# Sequence changes in a minibinder against a Ruegeria MliC family protein

Target, an MliC family protein from Ruegeria: MTLVRSIAASLILASLGFAATAQIDILSVTFSCEDNTEIPVSYFNATDGSGAAAMVIDGELIAMRQAESGSGVRYISEGAEGTYTLRSKGWDALISYQASGNTAPEQLLLANCTSR

Starting binder: NYFAFPPDSPEFQRFFEMIKKQAKSRKSKKKSKKSKKSKGGRMSLDELERFENAEDFYDAFMRMFSAQN

Computed backbone of the complex, before any changes:
């Protein structure tokens, strides 16, 4: 038995010609991590697929660029002394740090971060 | 620049206001009065608190992304 529902097609048209530059959505959340640590994060997502994030750790604003990830989204901030990485998937996040040097391991700074 | 948007976008202005609130709620930590430069994708909240409006902050913020390479 086939249920066919004809929905009146409203022709919604109206590409009203906004300027063709990339539009940015900014989403701000606060992650709660272990030891009641709260990390504010803002995501900057452009419609062309480019993205960035900013987070606040230890009284500093840290700007990050989106990088490739197999699961979820990954943001990276490279500095001379080391690299912060934010991995975000769904409501969860991980924040890690890797000091400069080819043998330094990536350290988990904050695990079990979740946005409410 | 990897991405760009107008400095007067309402979304960015809301972001600036939220971050300024964060800077205000953290006062009485160690004051960083000597910090004059944004460096390497990092900016102290004390530096950020000194911007009067989102447009002045925008240039410094976008430079944080460029300075990471």
């Amino acid at each position: 038995m086939t249920l066919v529902r004809s929905i009146a097609a409203s022709l919604i048209l109206a590409s009203l010609g906004f300027a063709a530059t990339a539009q940015i959505d900014i989403l701000s959340v606060t992650f709660s991590c272990e030891d009641n640590t709260e990390i504010p994060v803002s995501y900057f997502n452009a419609t062309d697929g480019s993205g960035a994030a900013a987070m606040v750790i230890d009284g500093e604003l840290i700007a990050m660029r989106q990088a490739e990830s197999g699961s979820g989204v990954r943001y990276i901030s490279e500095g001379a002394e080391g690299t912060y990485t934010l991995r975000s998937k769904g409501w969860d996040a991980l924040i890690s740090y890797q000091a400069s040097g080819n043998t330094a391991p990536e350290q988990l700074l904050l695990a079990n971060c979740t946005s409410r | 620049n990897y991405f760009a948007f107008p400095p007067d976008s309402p979304e960015f202005q809301r972001f600036f206001e939220m971050i300024k609130k964060q800077a205000k709620s953290r006062k009485s930590k160690k004051k960083s009065k000597k910090s004059k430069k944004s460096k390497g994708g990092r900016m102290s909240l004390d530096e950020l608190e000194r911007f009067e409006n989102a447009e002045d902050f925008y240039d410094a913020f976008m430079r944080m992304f460029s300075a990471q390479n």

The structures and binding effects described here, however plausible, were computed rather than measured.

## Q to E at position 22

In the starting binder, Q22 lay in the first helix, against target P40. Changing it to E had a positive predicted effect, and this candidate became the working design. E22 kept the contact, while binder R26 reached target P40 and hydrogen-bonded to the E38 backbone, and binder I19 met target L61. The new negative charge may have helped orient R26, one helical turn away.

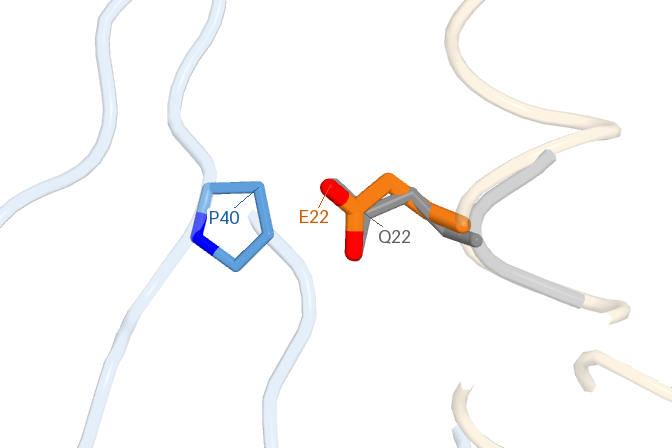
Q to E at position 22 beside target P40, with the old side chain gray, the new one orange and the target blue. These views use one predicted model apiece and draw its polar contacts as dashes; the text counts only contacts that most of the models share.

## K to N at position 30

Binder K30, in a loop, only grazed target D58. With N in its place, predicted affinity was essentially unchanged, and K was retained. N30 found no lasting partner, suggesting that this position contributed little.

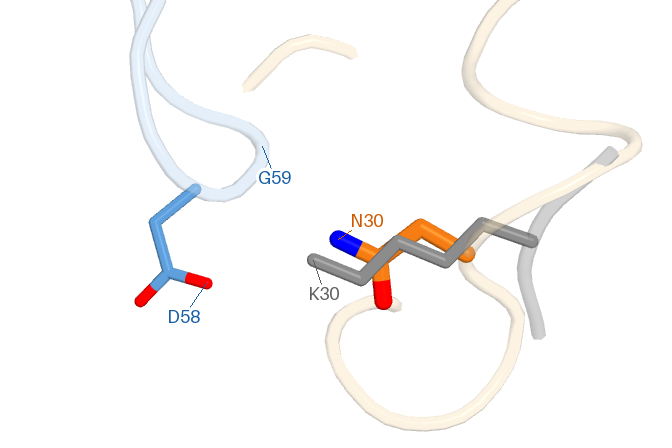
K to N at position 30, near target D58 and G59.

## P to I at position 6, R to Y at 26, R to D at 42, L to P at 45

Binder P6 brushed target A20 to A22, and R26 touched target E38, P40 and V56. In the binder's strand, R42 lay against target I62 and Y84 and hydrogen-bonded to S77 and G82. Binder L45 touched target V56 and shared a backbone hydrogen bond with G59.

Predicted affinity fell sharply, and no reliable bound structure emerged. The charge reversal at 42 and proline's lack of a backbone NH at 45 were plausible causes, but neither was tested alone.

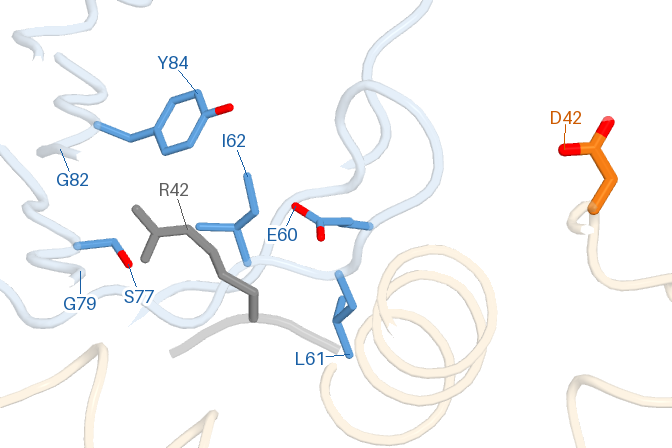
R to D at position 42, superimposed on the earlier pose, with target I62, S77, G82 and Y84.

## E to A at position 22

Binder E22 rested on target P40. Shortening it to A had a negative predicted effect, so E stayed. A22 scarcely reached target P40 and V56, and binder R26 lost its contacts with target E38, P40 and V56. This fitted the idea that glutamate both covered P40 and steadied the nearby arginine.

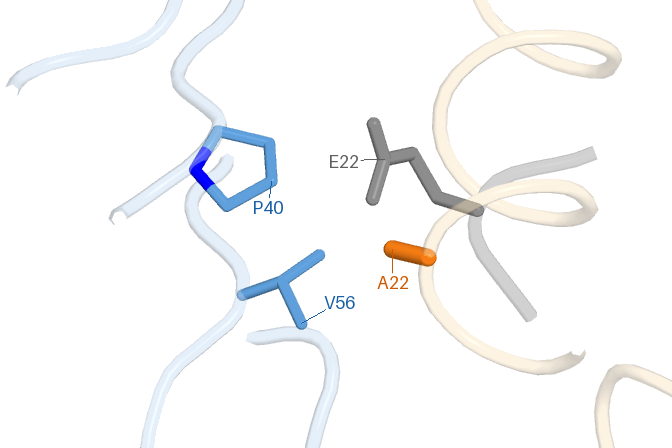
E to A at position 22, beside target P40 and V56.

## F to L at position 3, F to E at 12, K to R at 39, Q to Y at 68

Binder F3 touched target F44 and A52, F12 touched target I26, and K39 had no consistent partner. In the third helix, Q68 met target S77 and hydrogen-bonded to the backbone of A63 and E78.

The predicted effect was strongly negative, and the candidate could not be placed with confidence. A charge beside the nonpolar target I26, or removal of the hydrogen-bonding amide at 68, might have been responsible; the changes could not be separated.

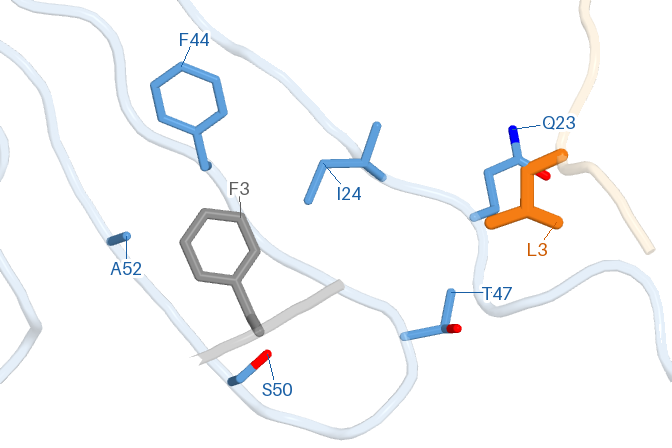
F to L at position 3, overlaid on the earlier pose, with target I24, F44 and A52.

## E to Q at position 11

In the first helix, binder E11 lay against target I26. Predicted affinity held about level with Q, and the change was not adopted. Q11 kept that contact and added a hydrogen bond to the target I24 backbone. An amide can donate such a bond, but here it brought no evident advantage.

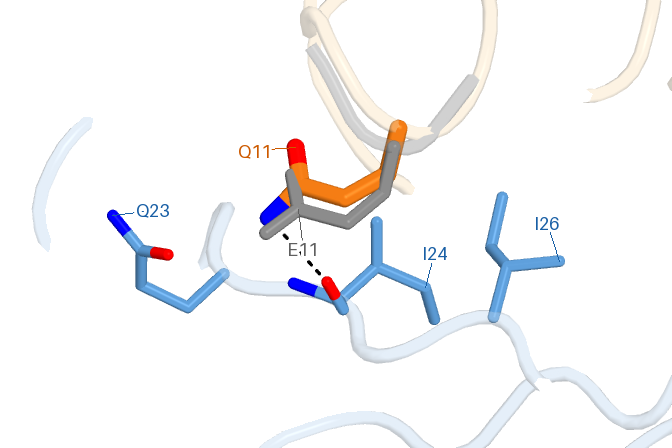
E to Q at position 11, with target Q23, I24 and I26.

## M to Y at position 43

M43, in the binder's strand, formed a backbone hydrogen bond with target L61. When it became Y, predicted affinity fell, and M was kept. The bond survived, and binder F15 gained target A54 and L61, but R26 lost target E38, P40 and V56. The local contacts did not explain the decline, although the bulkier ring may have disturbed the binder's packing.

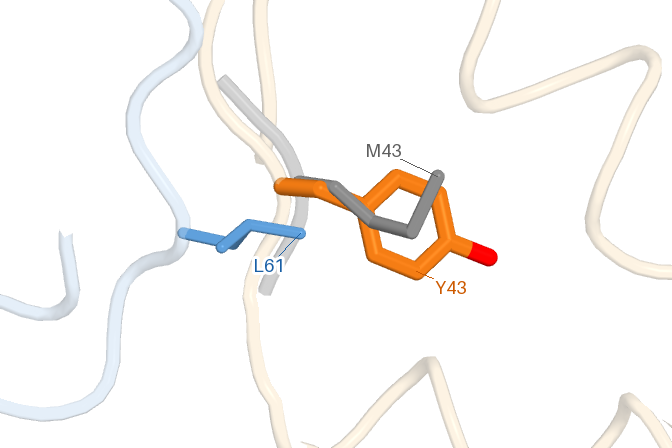
M to Y at position 43, beside target L61.

## F to K at position 5

From the binder's opening loop, F5 pressed against target I24 and F44. Replacing it with K had a large negative predicted effect. K5 made no stable contact, and neighbouring F3 lost target A52. A charged side chain probably favored water over this nonpolar patch, loosening the loop.

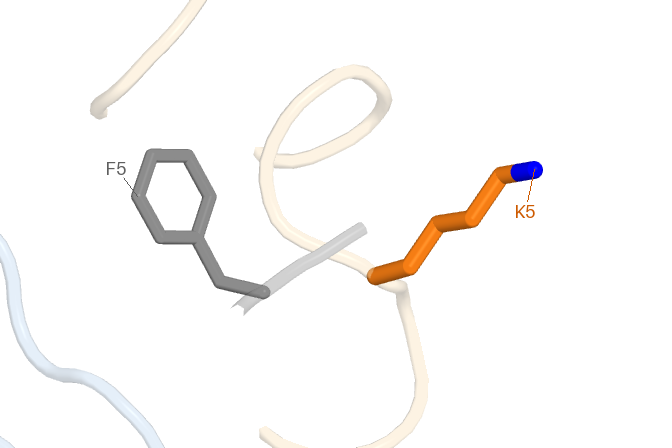
F to K at position 5, with the old binder overlaid on the new pose and no target residue near enough to draw.

## F to G at position 15

Binder F15 extended from the first helix onto target I26, S42 and F44. Predicted affinity fell steeply with G, leaving no trustworthy model of the complex. Glycine removed the whole aromatic side chain and is also a poor helix former, so both the interface and the fold may have suffered.

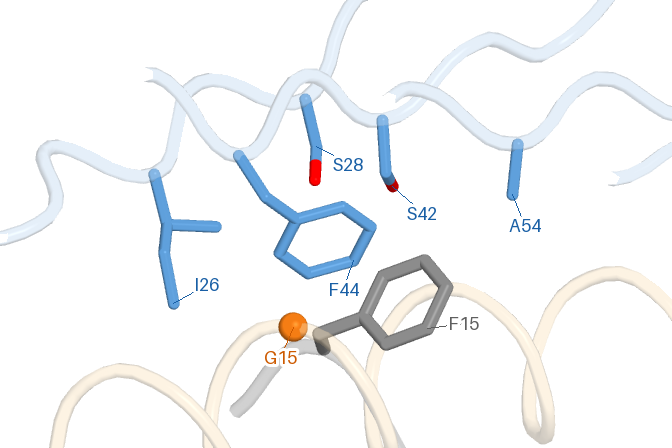
F to G at position 15, with target I26, S28, S42, F44 and A54.

## F to D at position 5

The working design still had F5 against target I24 and F44. For D, the predicted effect was negative, though less so than for K. D5 still touched target I24 but lost F44, and binder R26 lost its contacts too. The small, charged side chain probably replaced only part of the ring's nonpolar packing.

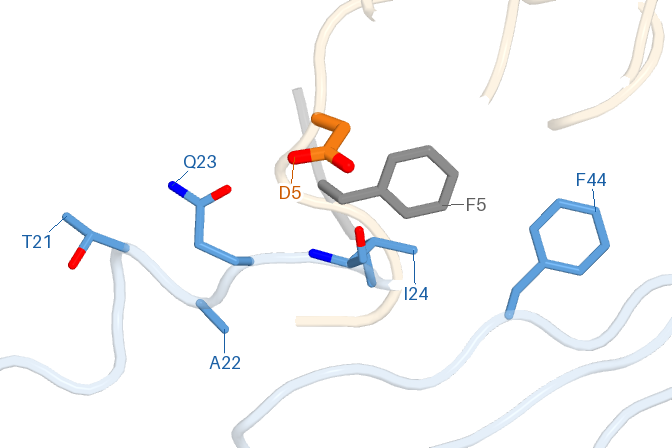
F to D at position 5, with target A22, Q23, I24 and F44.

## R to Q at position 26, G to P at 40, L to Y at 45, F to W at 57

Binder R26 contacted target E38, P40 and V56, while G40 skimmed target E78 and G79. In the second and third helices, L45 met target V56 and G59, and F57 met target L61.

Together these changes made predicted affinity fall markedly. The binder shifted: Q26 hydrogen-bonded to the target backbone around D58, W57 added target F44, and Y45 lost the bond to target G59. Binder F3 and F5 formed new backbone bonds, but F5 left target I24 and F44. The new bonds apparently could not compensate for the lost packing, though no single change could be blamed.

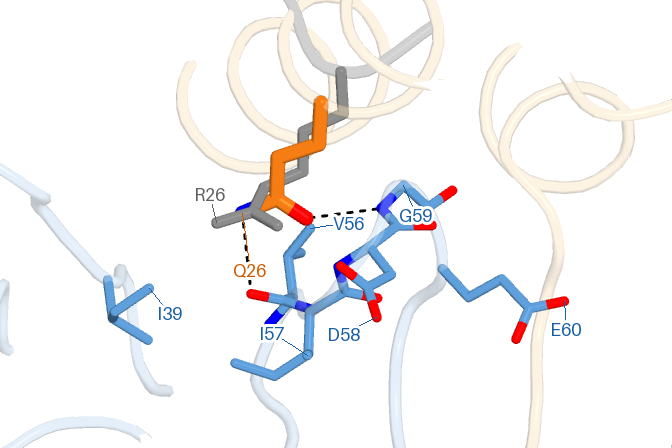
R to Q at position 26, with the old binder overlaid on the new pose beside target V56, I57, D58 and G59.

## F to L at position 3, S to E at 9, E to Q at 11, S to A at 66

Binder F3 lay on target F44 and A52, S9 grazed target I24, and E11 touched target I26. S66, in the third helix, had no regular partner.

Predicted affinity rose, and the candidate became the working design. L3 preserved the contacts of F3, E9 settled against target I24, and Q11 hydrogen-bonded to the target backbone at I24 and I26 while touching D25. A66 stayed off the interface, and some contacts lapsed, including binder R26 with target P40. A closer fit along target I24 to I26 may explain the gain, but Q11 alone had been neutral, so the credit belonged to the combination.

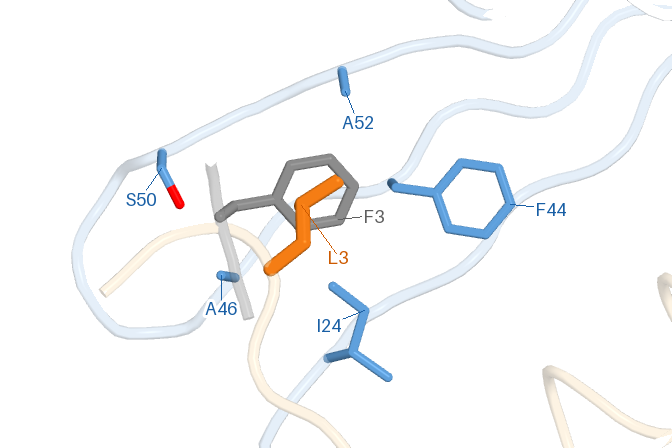
F to L at position 3, with target I24, F44, A46, S50 and A52.

## L to W at position 3, Q to K at 11, F to V at 12, G to R at 40

Binder L3 touched target F44 and A52, and Q11 bonded to target I24 and I26. Binder F12 and G40 made only glancing contact with target I26 and E78, respectively.

A strongly negative predicted effect followed, with no dependable binding pose. Tryptophan may have been too bulky, or lysine unable to reproduce the amide's hydrogen bonds, but the individual effects remained unknown.

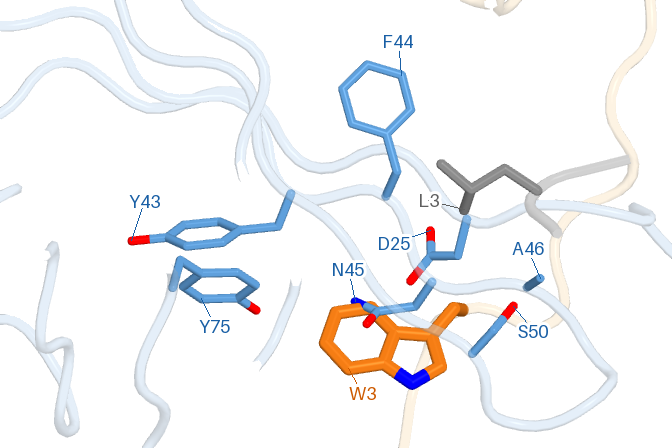
L to W at position 3, superimposed on the earlier pose, with target Y43, F44, N45 and A46.

## F to M at position 5

Binder F5 continued to cover target I24 and F44. Exchanging it for M left predicted affinity about the same, and F was retained. M5 reached the same residues, which suggested that a sizeable nonpolar side chain mattered more than an aromatic ring.

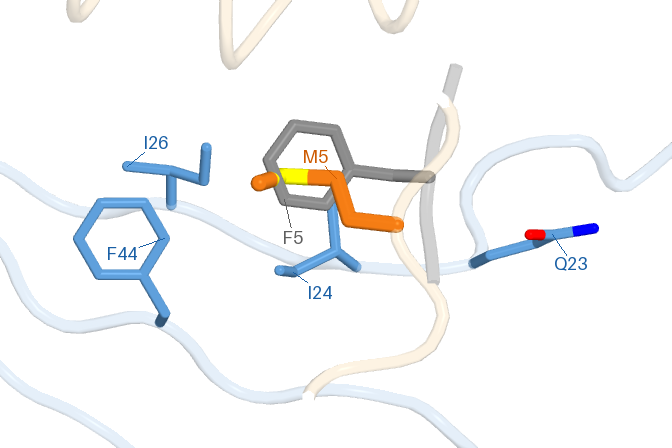
F to M at position 5, with target Q23, I24, I26 and F44.

## F to K at position 5, alongside L3, E9 and Q11

Binder F5, lying on target I24 and F44, was changed to K in the updated working design. Predicted affinity again fell sharply. K5 had no steady partner, binder L3 lost target F44, and E9 and Q11 lost their links to target I24. A nonpolar residue at position 5 thus appeared to anchor the surrounding segment.

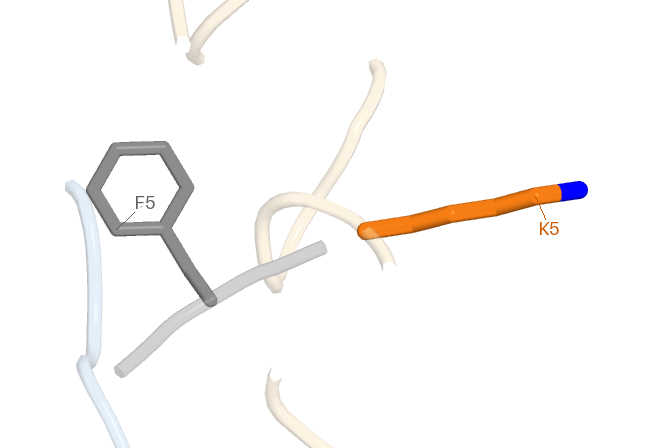
F to K at position 5, with the old binder superimposed on the new pose and no target residue within drawing range.

## Y to W at position 2, L to T at 3, E to I at 9, L to T at 48

Binder Y2 touched target S50 and A52 and hydrogen-bonded to the G51 backbone. L3 met target F44 and A52, E9 met target I24, and L48, in the second helix, met target L61.

The predicted effect was large and negative. The binder moved, placing W2 on target V29 and Y43, T3 along target S28, I9 on target P40 and T48 on target I24. Swapping leucines for smaller, more polar threonines may have undermined the earlier arrangement, although no change was isolated.

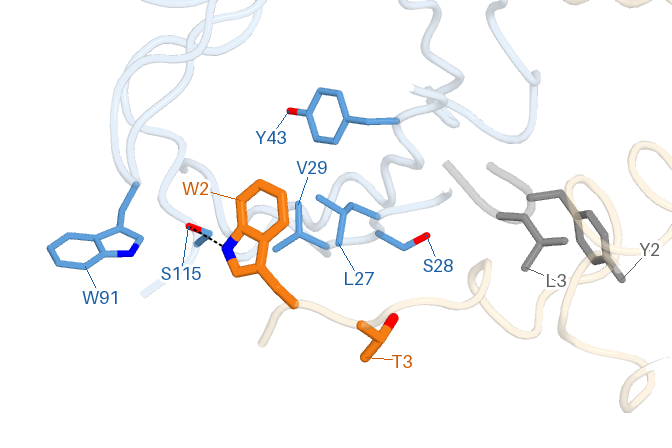
Y to W at position 2 and L to T at position 3, with the old binder overlaid on the new pose near target S28, V29 and Y43.

## The final design and what the target wants

The best design overall was: NYLAFPPDEPQFQRFFEMIKKEAKSRKSKKKSKKSKKSKGGRMSLDELERFENAEDFYDAFMRMFAAQN

It carried Q to E at position 22, F to L at 3, S to E at 9, E to Q at 11 and S to A at 66. Its predicted affinity was far above that of the start, and its interface was modelled with confidence.

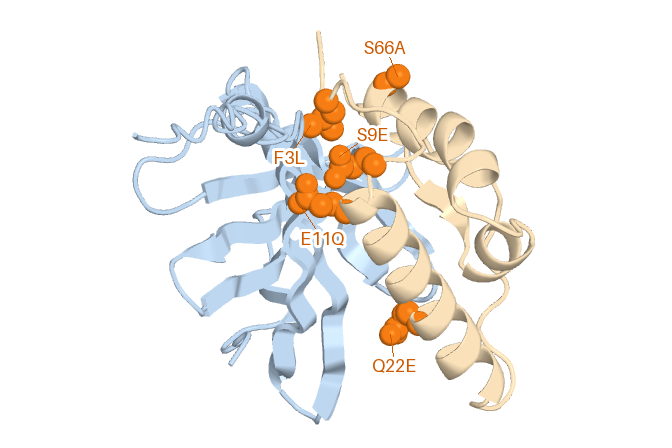
The final complex, with the target pale blue, the binder pale orange and the changed side chains as orange spheres.

The predictions favored nonpolar coverage of the target's strands, especially I24, F44, A52 and L61. The clearest evidence concerned binder position 5, which accepted F or M, and position 15, where F far outperformed G. Binder L3, I19, L45, L48, F61, M64 and F65 completed this surface, though none was tested alone.

Around it, the predictions preferred E to Q or A at binder position 22, and favored E9 and Q11 as part of a combination. Binder G41, M43 and L45 made backbone hydrogen bonds with target A63, L61 and G59, while Y2, Q11, R42 and Q68 offered polar side chains to the target backbone.

The predictions argued against a charge at binder position 5, glycine at 15 and tyrosine at 43, and against combinations that traded established nonpolar contacts for new hydrogen bonds.